# Changing a minibinder against a short-chain dehydrogenase/reductase

The target is a short-chain dehydrogenase/reductase (SDR) from leotiomyceta.

Target sequence: MPSAETYVTYHRQTYPYIDPSQPRLSCAGKGVLVTGGGYGIGKGIARSFAKAGASNVILVGRTRSLLESTKAELEAEFPSTKVHVFAADVTNATAVNEVFAAAAVSIGPVDIVINNAAFLPAISAIQDADLKDWWRGFEVNVLGTATVTQAFLRTKQAGRRGTVININTSVAHYGVFPTYSSYTASKMAALRMTECFQAENPDVRFVSLQPGGVDTQMYAKFHMPEDYAMTDIQLPSDTCVWLASDEADFLAGRFVWTNWDAKELIERKENIVAHKELTSMLKPIEGDLY

Starting binder sequence: MPFEDLSPEEQADELRKALRHSPEGDEAVKLLVAAAKVQVEKMKNAKTEEEYQRAKAVHDRVIEQLRPFLSDEEMRKRGLI

Predicted structure:
């Protein structure tokens, strides 16, 4: 039978090993910044870091009311976490720099950055695409990611470990999808940027994360098959906490699917490192060319 | 019942289920169904034969990519074809 086999055990629900409440996954004393943190996957990620005991969670997004609502919910549920909101567009370098400056002056160090803000352009073949809309995929997914990452790196305190998790998609590196050229190309660019940023910054962990097919989209639940299995939002949310832990250090510069069992990835650590698994390559080229 | 004892149509249905439950189907089916619906709406709203044929050409490509995951019957029930 074809390709039903998975790399490791494949989850669509969270599981005990990555439960953020465990002492070994604690984020006590840490600051976490989440872009697109007012709803959907970003809100879920912020909740998991609060559950892990993060001292400060900073939410960045365009819609202040969604950010304030998420802040109220998280502070009520997790009183040891202080939540801070900034209405800012990730493509606006001045606004983003002001967020990180405010963090440095009045909030506390940011240790973990989640680049979750993204834009899916209109579903359109390139012949029919509005190129301004098409290009907005690159502005948000590429420029926005670079802007936030640059601001983080310029303000990060020496001696503190940094983690940057870039929320990506499997369709950046897997399959070919008509009508999605901006989304898939911009996410592939973000994947390559993550690899480059890691090479430049050995003291910061950069990881790309595919969060799975999460059913949180406000638009068009297009007539899915009745047996289609969605990924629960808690899975990528808890995975981010695990990816920020010391256990995930071997994944620096790599692309991870939230669905892959974390314990089994650890068991594959020697293979992953030795064979440069989970990094981008053009078939059939494998390993070092040198 | 063993796979080889199923009828050809039953075997095809089992293969489709396996693929849409696999990593290959996780995001693929969602994206392709969305793309197909967009093209159906474009064909319905086309004001010229050229507009219709452009939307149909894209729709045909998307439907071919959906066939490993969904039967024609399943696609018709969902308004995709």
């Amino acid at each position: 039978m074809p390709s039903a086999e998975t790399y490791v055990t494949y989850h669509r629900q969270t599981y005990p090993y990555i439960d953020p409440s465990q002492p070994r996954l604690s984020c006590a004393g840490k600051g976490v910044l989440v872009t697109g943190g007012g709803y959907g996957i970003g809100k879920g990620i912020a909740r998991s870091f609060a559950k892990a005991g993060a001292s400060n969670v900073i939410l960045v997004g365009r819609t202040r009311s969604l950010l304030e609502s998420t802040k109220a919910e998280l502070e009520a549920e997790f009183p040891s976490t202080k939540v801070h909101v900034f209405a800012a567009d990730v493509t606006n370098a001045t606004a983003v720099n002001e967020v990180f400056a405010a963090a440095a002056v009045s909030i506390g160090p940011v240790d973990i950055v989640i680049n979750n803000a993204a834009f899916l352009p209109a579903i359109s073949a390139i012949q029919d695409a509005d190129l301004k809309d098409w290009w907005r995929g690159f502005e948000v997914n590429v420029l926005g990611t670079a802007t936030v990452t640059q601001a983080f790196l310029r303000t990060k305190q020496a001696g503190r470990r940094g983690t940057v998790i870039n929320i990506n998609t499997s369709v950046a590196h897997y399959g070919v999808f008509p009508t999605y050229s901006s989304y898939t190309a911009s996410k592939m660019a973000a994947l390559r940027m993550t690899e480059c940023f890691q090479a430049e910054n050995p003291d910061v962990r950069f990881v790309s994360l595919q969060p799975g097919g999460v059913d949180t989209q406000m638009y068009a639940k297009f007539h899915m098959p009745e047996d289609y299995a969605m990924t629960d939002i808690q899975l990528p949310s808890d995975t981010c906490v695990w990816l920020a832990s010391d256990e995930a250090d071997f994944l620096a510069g790599r692309f991870v699917w939230t669905n892959w069992d974390a314990k089994e990835l650890i068991e594959r650590k020697e293979n992953i490192v030795a064979h440069k698994e989970l990094t981008s390559m053009l078939k059939p080229i494998e390993g070092d060319l040198y | 019942m063993p796979f080889e004892d199923l009828s050809p149509e039953e075997q095809a249905d089992e293969l489709r289920k396996a693929l849409r439950h696999s990593p290959e189907g996780d995001e693929a089916v969602k994206l392709l169904v969305a793309a197909a619906k967009v093209q159906v709406e474009k064909m319905k709203n086309a004001k010229t034969e050229e507009e219709y044929q452009r939307a149909k050409a894209v729709h045909d490509r998307v439907i071919e990519q959906l066939r490993p995951f969904l039967s024609d019957e399943e696609m018709r029930k969902r308004g995709l074809i």

All structures and binding outcomes here are computer predictions, not laboratory measurements.

1. What does the larger, aromatic side chain of V29F do in the binder's second helix, where V29 rests against target P225 and Y228? Predicted binding is about the same, so the starting design remains the current lead. F29 keeps the contact with P225 but not Y228. Other contacts are both gained and lost, and these shifts may cancel out.

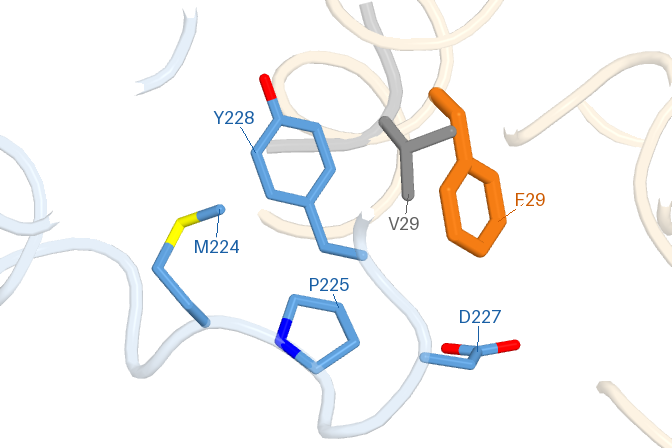
V29F beside target M224, P225, D227 and Y228, with the old side chain in gray, the new one in orange and target residues in blue. In every panel, a dashed line is a polar contact in that particular model; some don't hold up in repeat predictions, and the text doesn't count them.

2. How do L15A and K37R fare together? Binder L15, in the first helix, grazes target M1 and P2, while K37, in the second, lies against target F222 and H223. The pair is predicted to improve binding, and this mutant becomes the current lead. A15 has no lasting contact with the target, and R37 retains only H223. The contacts do not explain the gain, and neither change can be credited alone.

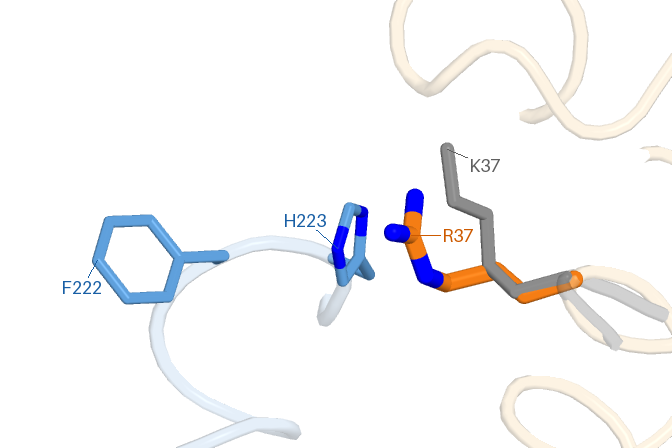
K37R with target F222 and H223.

3. What happens with G25W, which puts the largest side chain where a second-helix glycine just brushes target Y228? The mutant ranks worse, and G25 stays. The tryptophan cannot be placed reliably in the model, so its contacts are unknown. One plausible reading is that the helix runs too close to the target here to admit a bulky ring.

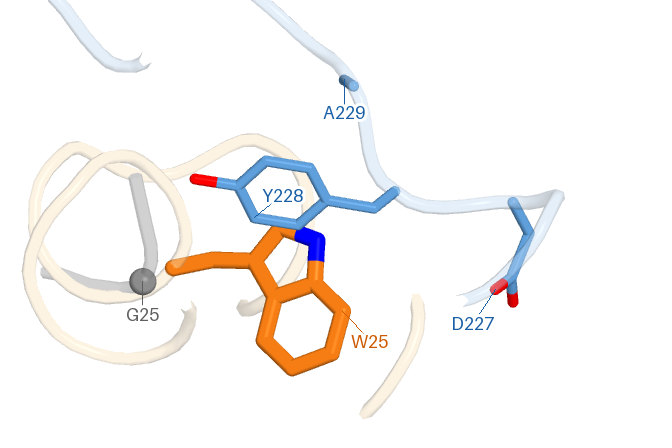
G25W near target D227, Y228 and A229.

4. Does side-chain shape matter in L32I, where the second-helix leucine leans on target F177? Predicted binding is weaker, so the leucine is kept. I32 still meets F177, but farther away binder F3 loses target M1 and P2, among other shifts. Isoleucine branches closer to the backbone and is less favorable in helices, which may alter how this helix sits.

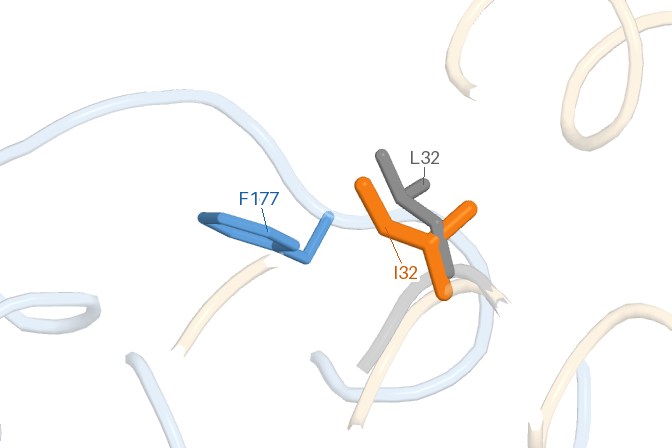
L32I next to target F177.

5. What comes of trading charge for a hydrophobic side chain with K30L? In the second helix, K30 makes only glancing contact with target G212, G213, V214, T216, M224 and Y228. Predicted binding is stronger, and K30L joins the current lead. L30 settles against target M218 and M224. Leucine probably suits these nonpolar methionines, and it avoids the cost of partly burying a charge that has no partner.

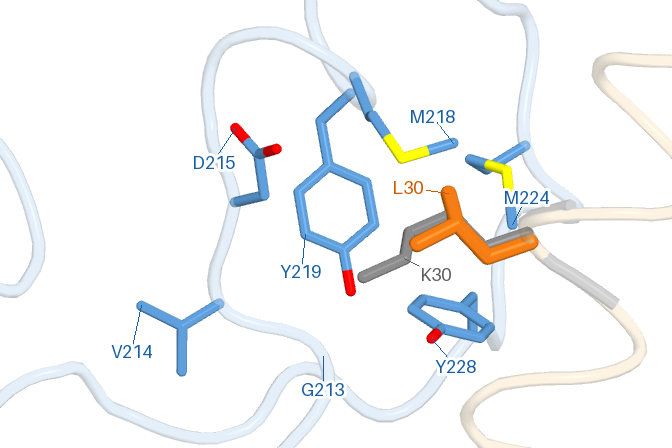
K30L among target G213, V214, M218, Y219, M224 and Y228.

6. Does the hydroxyl added by F3Y make a difference in the binder's opening loop, where F3 touches target M1 and P2? The ranking is essentially unchanged, and the current lead keeps F3. Y3 touches the same residues, although binder P23 loses contact with target W257. The ring that both side chains share seems to be enough for the local packing.

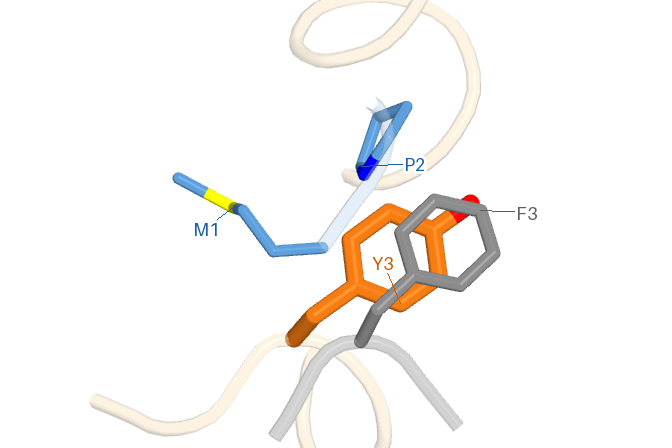
F3Y alongside target M1 and P2.

7. What about E24M, which replaces a second-helix glutamate lying against target Y174? Predicted binding holds about level, and the change is not carried forward. M24 hydrogen-bonds to Y174 through its backbone, while binder P23 gains target A4 and E5 and binder F3 loses target M1 and P2. The negative charge at position 24 appears to be dispensable.

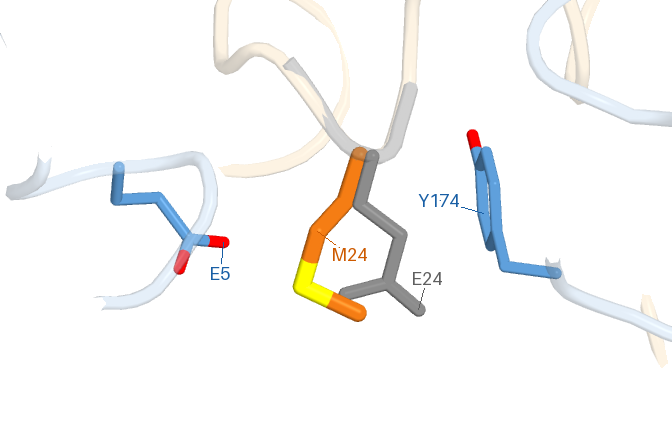
E24M with target E5 and Y174.

8. How does the start of the second helix respond to P23K, given that P23 nestles against target Y10 and W257? The change is predicted to impair binding and is dropped. K23 reaches both residues and target Y174 too, but binder H21 loses its hydrogen bond to target D227, and binder D26 no longer packs against Y10. Proline's rigid ring may hold its neighbors in place in a way a flexible lysine cannot.

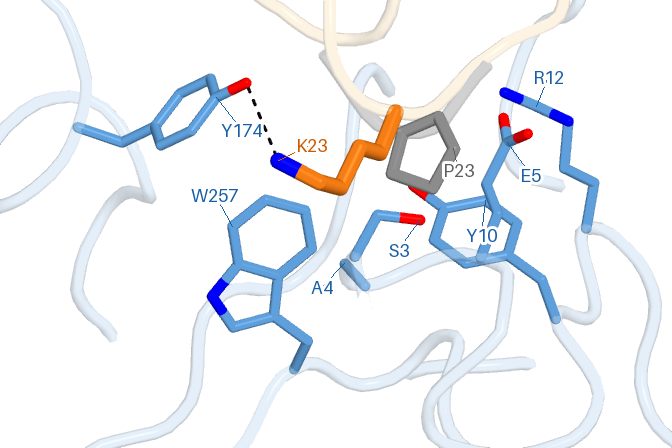
P23K amid target Y10, R12, Y174 and W257.

9. What is the effect of combining L30H with R54E? Binder L30 contacts target M218 and M224, while R54, in the third helix, touches target Q127 and forms a salt bridge with D128. This mutant ranks far worse, and neither change is kept. Neither new side chain has a dependable modelled position. A polar ring among methionines and a negative charge near D128 could both be costly, but their effects cannot be separated here.

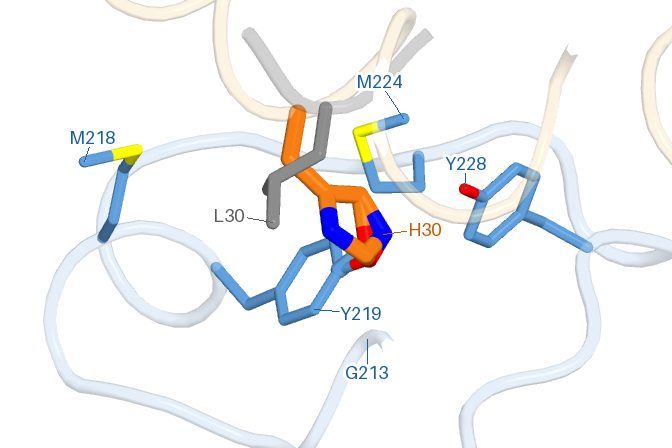
L30H surrounded by target G213, M218, Y219, M224 and Y228.

10. What does the charge reversal K17E do in the first helix, where K17 only skims target D227? Predicted binding is much weaker, so K17 stays. E17 makes no stable contact, and binder H21 loses both its packing and its hydrogen bond with D227. Binder E27 also loses a hydrogen bond to target Q210, though it gains one to the backbone of S170. Charges act over a distance, so the lysine may attract D227 where glutamate repels it.

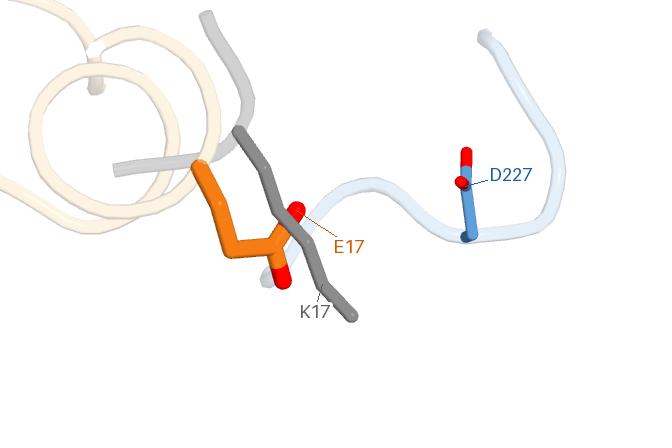
K17E and target D227.

11. How does the hydrophobic change P23I compare with the binder's proline, which sits against target Y10 and W257? It ranks worse, and the current lead stands. I23 holds on to W257 but not Y10, and binder H21 again loses its hydrogen bond to target D227. With a charged and a nonpolar replacement both falling short, proline's shape and backbone constraint are the likely advantage.

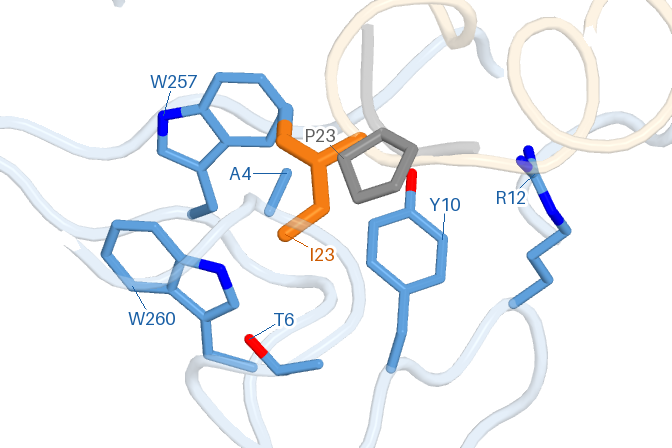
P23I near target T6, Y10, R12 and W257.

12. What follows when K17T is paired with R54K? Binder K17 lies at the edge of contact with target D227, and binder R54 meets target Q127 and bridges to D128. The pair is predicted to impair binding greatly and is discarded. Neither new residue engages the target steadily, and the hydrogen bond from binder H21 to D227 disappears. Removing the charge at 17 may hurt, as may lysine's shorter reach at 54, but neither is tested alone.

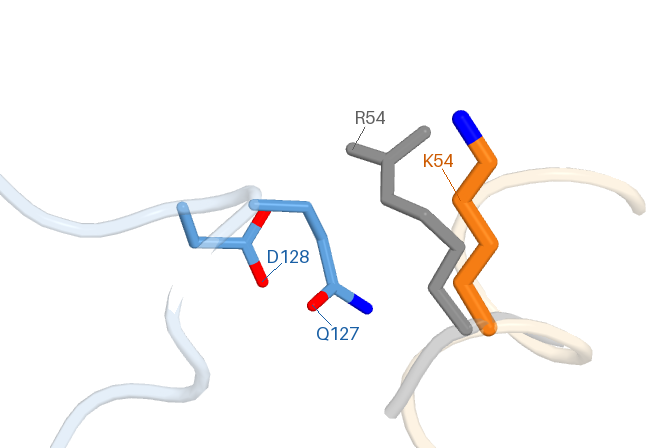
R54K beside target Q127 and D128.

13. Where does E27T with R54E land? In the second helix, E27 touches target V171 and hydrogen-bonds to Q210, while binder R54 engages target Q127 and D128. Predicted binding is far weaker, leaving the current lead as it is. The placement of both new side chains is uncertain. Threonine may be too short to reach Q210, and glutamate may repel D128. Every mutant at position 54 so far carries a second change, so the arginine's own contribution is unclear.

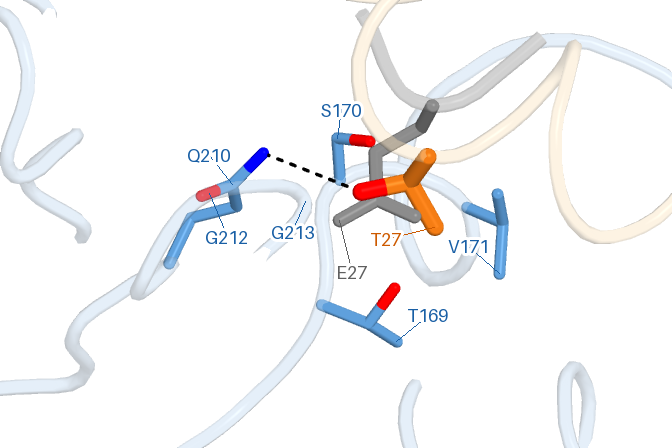
E27T among target T169, S170, V171 and Q210.

14. What does R78M do in the fourth helix, where the arginine rests on target P225? The mutant ranks better and takes over as the current lead. M78 lies against target H223 and M224, and binder R20 now packs against target P225 and Y228, although binder E27 loses target V171 and Q210. A flexible, uncharged side chain may fit this target loop better than an arginine with no salt bridge.

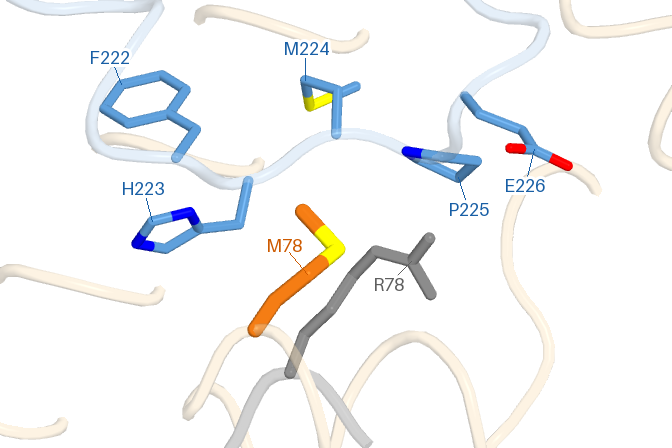
R78M along target F222, H223, M224, P225 and E226.

15. How does an aromatic ring fare in the second helix with D26Y? Binder D26 forms a salt bridge with target R12 and hydrogen-bonds to target Y10, N259 and the backbone of G213, while its own backbone bonds to target Y228. Binding is predicted to be weaker, so D26 is retained. Y26 keeps the backbone bond, packs against target R12, Y228, A229 and M230, and hydrogen-bonds to the backbones of A229 and T231. These new contacts apparently cannot replace the small aspartate's charge pairing and polar network.

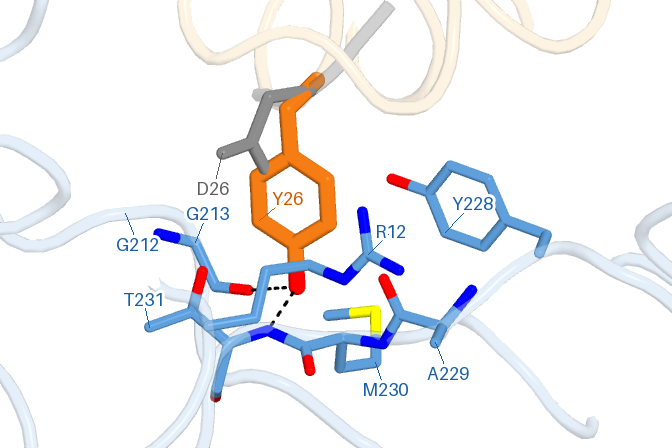
D26Y with target R12, G213, Y228, A229, M230 and T231.

16. What happens when A15R accompanies E24Q? Binder A15 has no regular partner on the target, while E24 touches and hydrogen-bonds to target Y174. Predicted binding is stronger, and both changes enter the current lead. R15 reaches target P2, whereas Q24 only grazes target A4 and Y174. The longer side chain at 15 may help, as may the less negative overall charge, but the gain belongs to the pair.

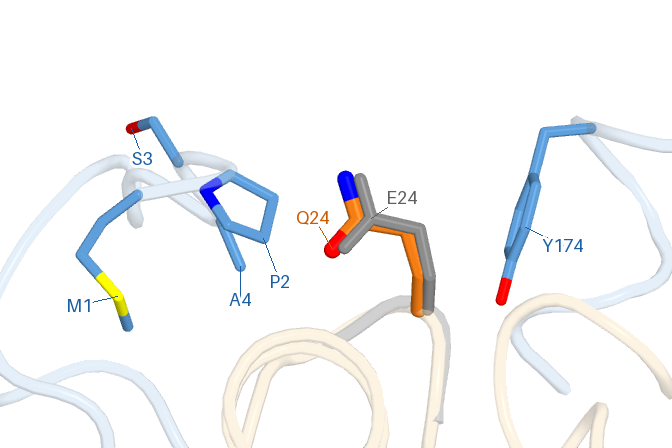
E24Q near target M1, P2, S3, A4 and Y174.

The best design overall is mutant 16, which ranks far better than the starting binder and differs from it by L15R, E24Q, K30L, K37R and R78M.

Final binder sequence: MPFEDLSPEEQADERRKALRHSPQGDEAVLLLVAAARVQVEKMKNAKTEEEYQRAKAVHDRVIEQLRPFLSDEEMRKMGLI

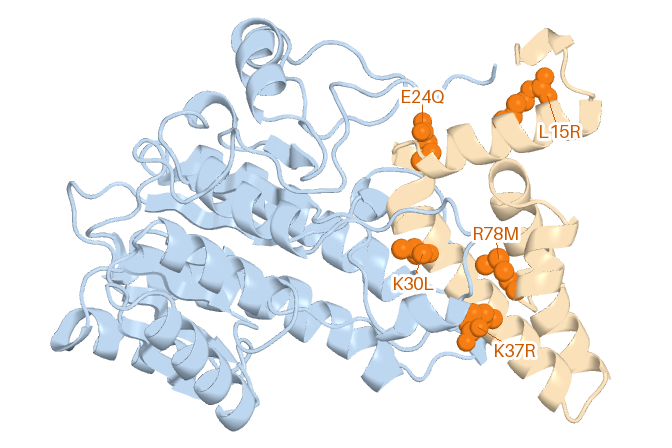
The whole final complex, with the target in pale blue, the binder in pale orange and the side chains that differ from the start as orange spheres.

The predictions favor a binder whose second helix carries most of the interface. Its early part calls for proline at 23 against target Y10 and W257, glycine at 25, and aspartate at 26 beside target Y10 and R12. Binder E27 adds hydrogen bonds to target T169 and S170 in the final model. Farther along, the contacts turn hydrophobic: leucine at 30 sits among target Y219, M224, Y228 and M230, leucine at 31 meets target V171 and Y180, and leucine at 32 covers target F177.

Around that helix, the predictions favor methionine at 78 against target M224, and a positive charge at 17 near target D227, which binder R20 and H21 engage directly. Arginine at 54 opposite target D128 looks worth keeping, as do arginines at 15 and 37, though the evidence for all three comes from paired changes. Binder positions 3, 24 and 29 tolerate the substitutions tried.

The changes to avoid, by these predictions, are replacing the binder's P23, putting large rings at 25 or 26, using isoleucine at 32, returning to lysine at 30, and placing negative charge near target D227 or, less certainly, D128.